# Changing a minibinder against an HK97-gp10 family protein

The target was the HK97-gp10 family putative phage morphogenesis protein from Peptostreptococcaceae.

Target sequence: MEIKITSDAEKILKKFNNTATVEKDVSKLVKDTLYNIEKDAKRDCPVDTGRLRGSITTNIISTYSGEVGTNVEYADYVNSGTRYQEAQPYFDSAVENNEDKFNDTLDEIIERLLE

Starting binder sequence: MKYFFKDKEEFEYLLKKYGEDIFEIEEEDDENIVKIDAVLQIFLGLITLVKSLKEKGIISEEEFEELVEKVKEFILKMKEKENQ

All structures and binding outcomes here were predicted by computation, not measured.

## Step 1: F4L, E31K and Q41D

Together, F4L, E31K and Q41D ranked about level with the starting design, which remained the baseline. Binder Lys31 replaced a like-charge pairing with a salt bridge to target Asp76, and binder Asp41 touched target Leu106 as well as Phe102. The smaller Leu4, however, lost the target's Thr33, Ile37 and Val95. These effects may have cancelled, or each may have been small.

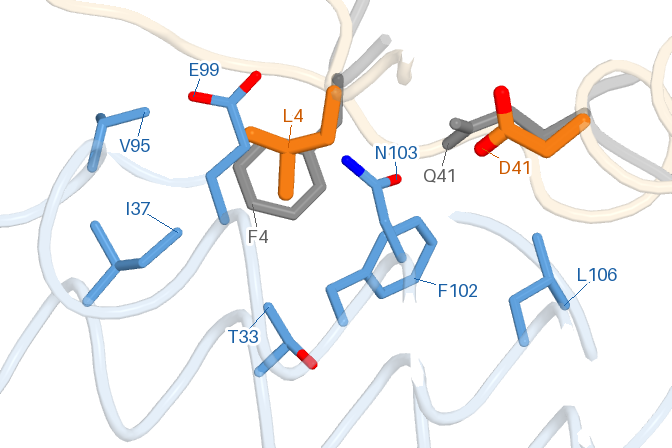
F4L and Q41D near target Ile37, Val95, Phe102 and Leu106, with old side chains gray, new ones orange and target residues blue. Throughout, dashed lines are the polar contacts of just the one model drawn; some don't hold up in repeat predictions, and the text doesn't count them.

## Step 2: M1Q

Predicted affinity was essentially unchanged by M1Q, and it was dropped. Neither methionine nor glutamine at the binder's N-terminus made lasting contact with the target.

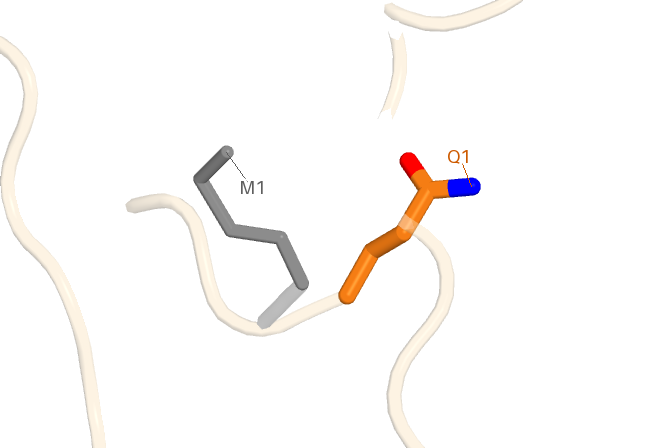
M1Q, with the old binder overlaid on the new pose and no target residue close enough to draw.

## Step 3: A38G

A38G was predicted to stabilize the complex and entered the baseline. In binder helix 2, alanine and glycine made the same backbone hydrogen bond to target Tyr64. Elsewhere, binder Gln41 gained target Leu106, binder Phe74 gained target Val22, and binder Leu46 shifted from target Ile110 to Leu113. Removing the methyl group may have let the helix settle more comfortably where the backbones met.

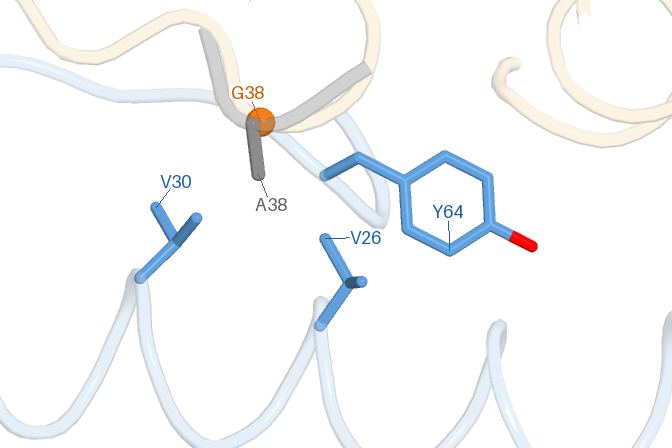
A38G beside target Val26, Val30 and Tyr64.

## Step 4: F4L

On its own, F4L was computed to be neutral and was not kept. In this binder loop, leucine retained target Glu99 and Phe102 but gave up the ring's contacts with Thr33, Ile37 and Val95. That extra coverage apparently contributed little.

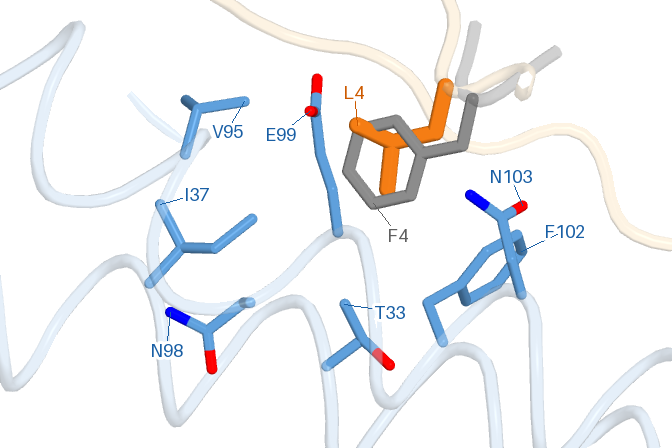
F4L among target Thr33, Ile37, Val95, Glu99 and Phe102.

## Step 5: V34F

V34F ranked alongside the baseline and was set aside. On the binder's strand, phenylalanine preserved the backbone hydrogen bond to target Val68 and the contacts with Phe91 and Val95. It also reached target Ile37, which binder Phe4 lost, so the larger side chain may merely have redistributed hydrophobic contact.

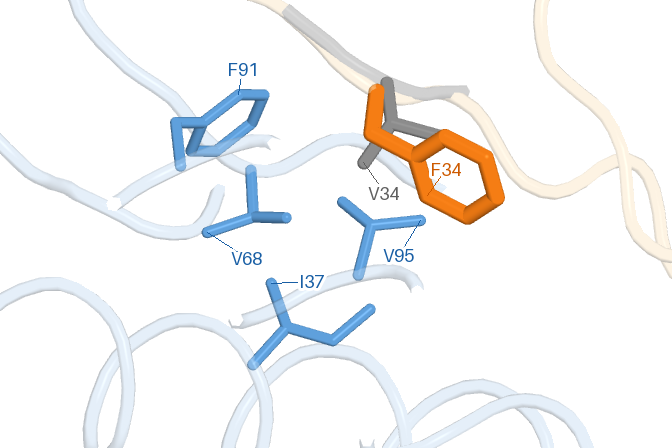
V34F facing target Ile37, Val68, Phe91 and Val95.

## Step 6: F4Y, K70E and V71W

The combination of F4Y, K70E and V71W was expected to leave affinity much the same, so the baseline stood. Binder Tyr4 kept phenylalanine's contacts and added hydrogen bonds to the target backbone at Val95, Asn98 and Glu99. In binder helix 3, Glu70 traded target Leu13 and Phe16 for Lys14, while Trp71 stayed against target Phe16 and bonded to the backbone of Leu13. Such hydrogen bonds replace bonds to water, which may explain the lack of gain.

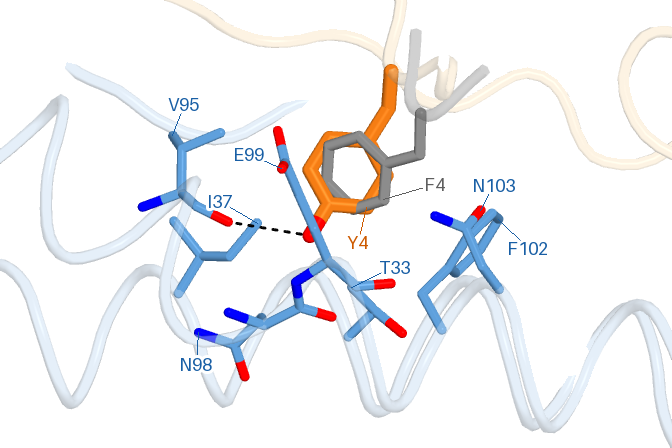
F4Y with target Val95, Asn98, Glu99 and Phe102.

## Step 7: K35R, K56S and E66K

With K35R, K56S and E66K, the ranking hardly moved, and none was retained. On the binder's strand, Arg35 turned lysine's contact with target Glu67 into a salt bridge. Binder position 56 stayed clear of the target, and Lys66 leaned on target Leu13, which glutamate had only grazed. The new charge pair brought no evident benefit in this combination.

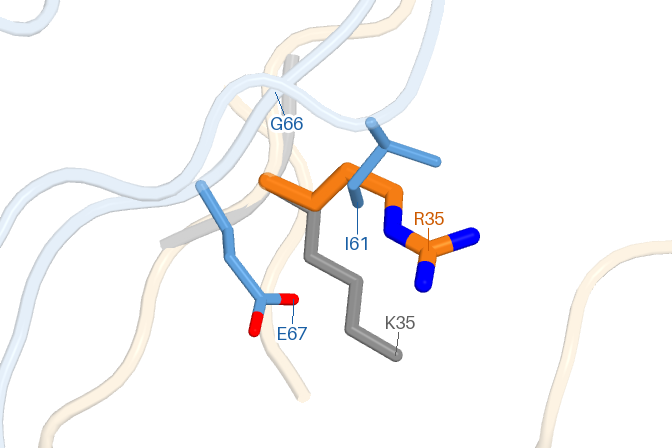
K35R near target Ile61, Gly66 and Glu67.

## Step 8: I36L

I36L was predicted neither to stabilize nor to destabilize the complex and was left out. Both isomers nestled among target Val30, Thr33, Leu34 and Phe102 while the binder's strand hydrogen-bonded to the backbone of target Gly66. This mostly hydrophobic patch seemed to accept either shape.

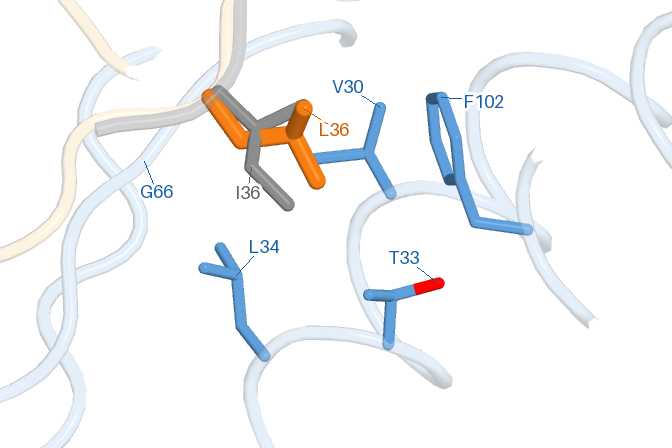
I36L among target Val30, Thr33, Leu34, Gly66 and Phe102.

## Step 9: N32E

Computed to be about neutral, N32E was not adopted. The binder loop kept its backbone hydrogen bond to target Thr70 and its contacts with Ala75 and Asp76. Glutamate also reached target Asn79, but its charge lay near the target's acidic Asp76 and Asp92, possibly offsetting that gain.

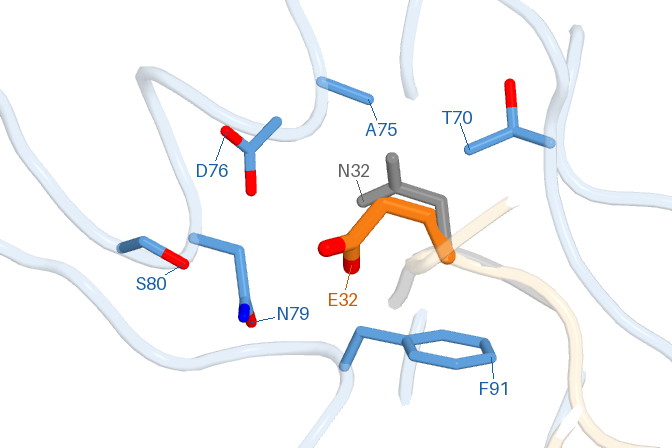
N32E beside target Thr70, Ala75, Asp76 and Asn79.

## Step 10: V39N, M78I and K81A

Predicted affinity was lower with V39N, M78I and K81A, and they were discarded. In binder helix 3, Ala81 lost lysine's salt bridge to target Glu23 and hydrogen bond to Thr19, while Ile78 kept target Tyr64 but lost Val22. In helix 2, Asn39 set a polar amide against target Tyr64 where valine had been. Losing the lysine was a plausible cause, although no change was tested separately.

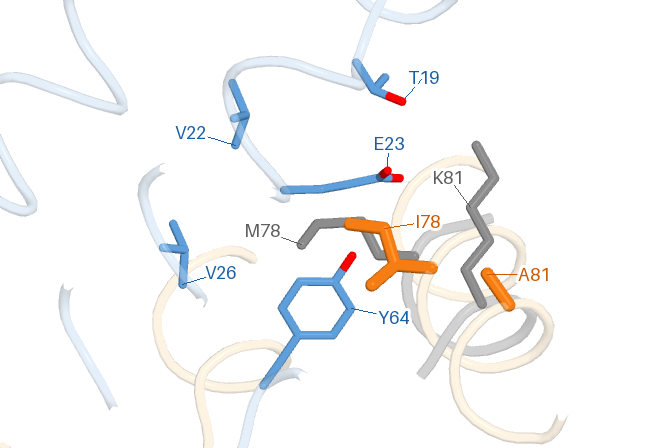
M78I and K81A opposite target Thr19, Val22, Glu23 and Tyr64.

## Step 11: Q41W, L67K and K77Q

Q41W, L67K and K77Q together ranked about even with the baseline, which stayed in place. Despite its bulk, binder Trp41 met the same target residues as glutamine, Phe102 and Leu106. Binder Lys67 kept target Leu13 and exchanged packing against Ile12 for a hydrogen bond to its backbone. Binder Gln77 let go of target Thr19, at no evident net cost.

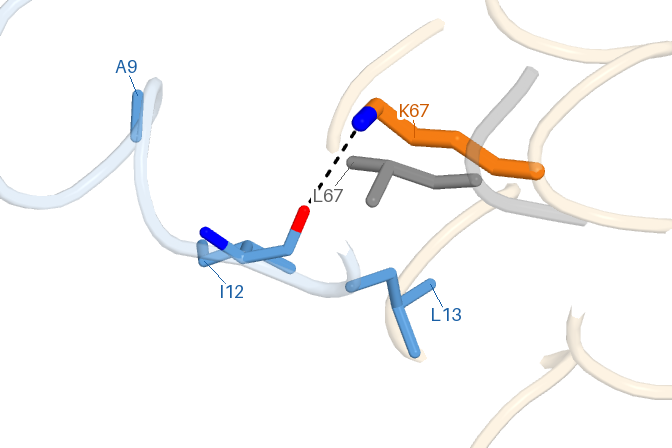
L67K near target Ala9, Ile12 and Leu13.

## Step 12: I59M

I59M made no appreciable difference to predicted affinity and was dropped. Either side chain in this binder loop only brushed target Ala9, suggesting a position too peripheral for the swap to matter.

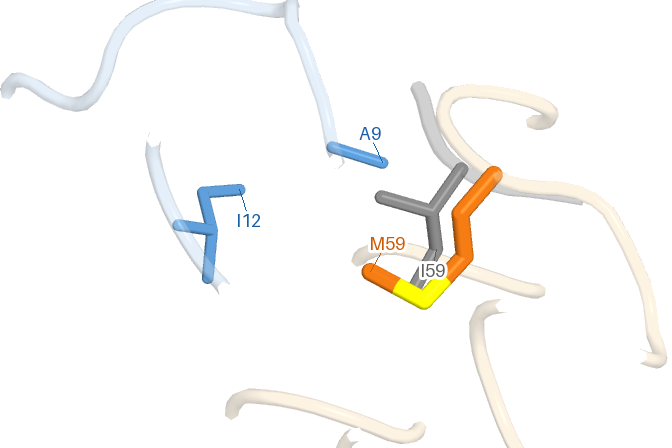
I59M with target Ala9 and Ile12.

## Step 13: L49W

L49W was expected neither to enhance nor to reduce affinity and was not carried forward. From binder helix 2, tryptophan kept leucine's contact with target Leu114 and extended to Ile12 and Phe16. The contacts did not explain why this wider hydrophobic coverage gave no advantage.

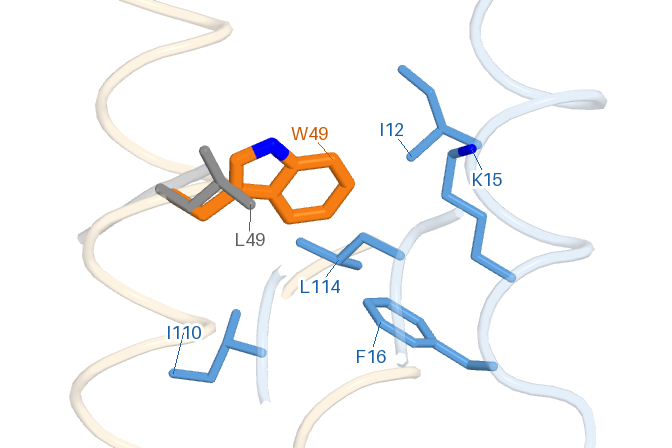
L49W among target Ile12, Phe16 and Leu114.

## Step 14: E82R

E82R was computed to be unfavorable and was rejected. Near the end of binder helix 3, Glu82 had hydrogen-bonded to target Ser62 and, through its backbone, to Thr63. Arginine still lay against target Ser62 and Tyr64 but made none of those bonds. The longer, positive side chain probably fitted poorly at this polar site, where glutamate could accept a bond from serine.

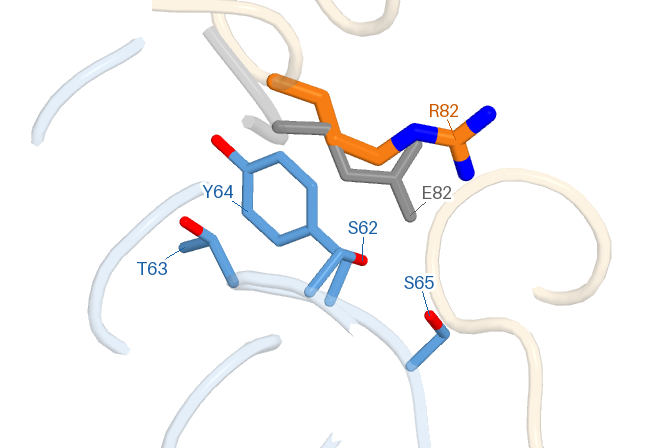
E82R alongside target Ser62, Thr63 and Tyr64.

## Step 15: V34L, G45A and K77Y

The design carrying V34L, G45A and K77Y ranked much like the baseline and did not replace it. Binder Leu34 kept valine's interactions and added packing against target Val68. Binder Ala45 firmed up a glancing contact with target Ile110, and Tyr77 left target Thr19 to hydrogen-bond with Glu23. Hydrophobic contacts lost by binder Leu46 and Leu49 may have balanced these gains.

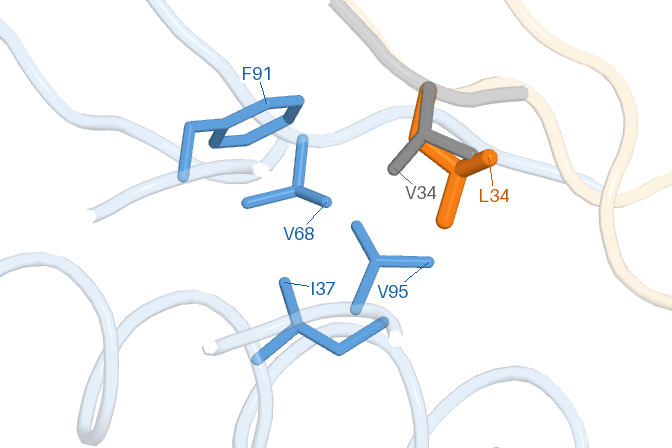
V34L facing target Ile37, Val68, Phe91 and Val95.

## Step 16: G38T, Q41M and K70L

G38T, Q41M and K70L were predicted to destabilize the complex severely and were discarded. Binder Met41 and Leu70 kept their predecessors' partners. Binder Thr38 retained the backbone bond to target Tyr64 and added another hydrogen bond there, but put a branched side chain against target Val26 and Phe102. Nearby, binder Ile36 lost target Val30, and binder Ile42 lost target Val26. Crowding at position 38 would fit glycine's earlier advantage over alanine, though this step did not isolate it.

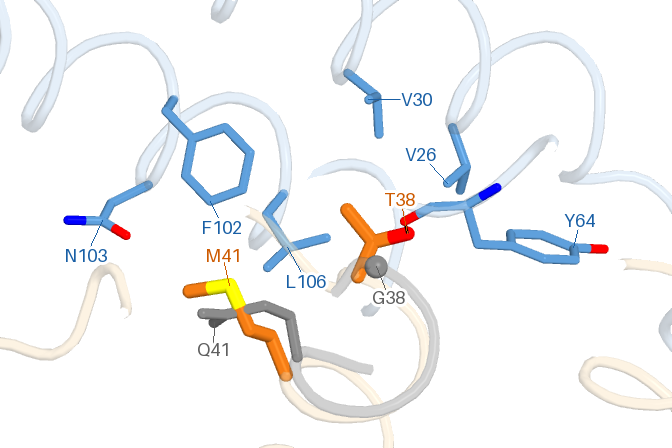
G38T and Q41M near target Val26, Val30, Tyr64, Phe102 and Leu106.

## Step 17: I33H, I42L and L67K

With I33H, I42L and L67K, the design ranked higher, and all three were kept. On the binder's strand, His33 retained target Gly69, exchanged Glu67 for Thr70 and Asn71, and hydrogen-bonded to the Thr70 backbone. Binder Leu42 moved from target Val26 and Leu106 to Ile110, while binder Leu49 gained target Ile3 and Ile5. Binder Lys67 held target Leu13 but lost Ile12. The new hydrogen bond or the repacking of helix 2 may have helped, but no single change could be credited.

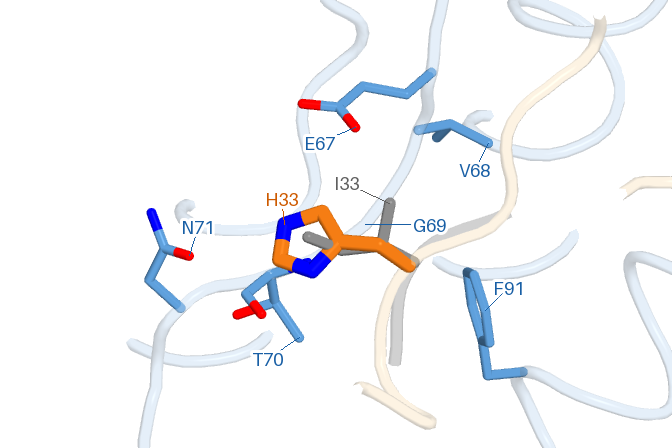
I33H beside target Glu67, Gly69, Thr70 and Asn71.

## The final design: I33H, A38G, I42L and L67K

The best design combined the changes from steps 3 and 17. It ranked higher than the start, and its interface was predicted with confidence.

Final binder sequence: MKYFFKDKEEFEYLLKKYGEDIFEIEEEDDENHVKIDGVLQLFLGLITLVKSLKEKGIISEEEFEEKVEKVKEFILKMKEKENQ

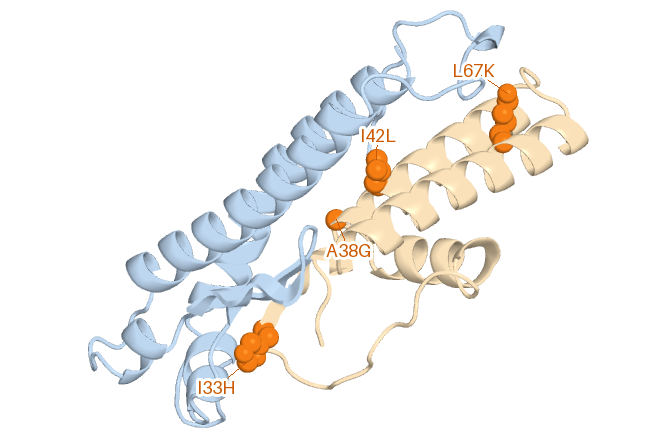
The final complex, with the target pale blue, the binder pale orange and side chains differing from the start as orange spheres.

## What this target wants from a binder

The predictions favored a binder whose backbone at positions 32, 34, 36 and 38 paired with target Thr70, Val68, Gly66 and Tyr64. Glycine was the preferred residue at 38. Hydrophobic side chains at binder positions 4, 34 and 36 covered the target surface around Leu34, Phe91, Val95 and Phe102, with some freedom of shape.

The binder's helices supplied further nonpolar contact through Leu42, Leu46, Leu49, Phe74 and Met78. Polar anchors lay at the end of helix 3, with Lys81 paired to target Glu23 and Glu82 bonded to target Ser62. Binder His33, Leu42 and Lys67 were favored as a set.

The predictions argued against arginine at binder position 82 and, less directly, against bulk at 38 or the joint loss of Val39, Met78 and Lys81. Larger aromatic side chains and extra salt bridges brought no computed gain in the designs tried, so a close backbone fit and intact polar anchors appeared to matter more than added contacts.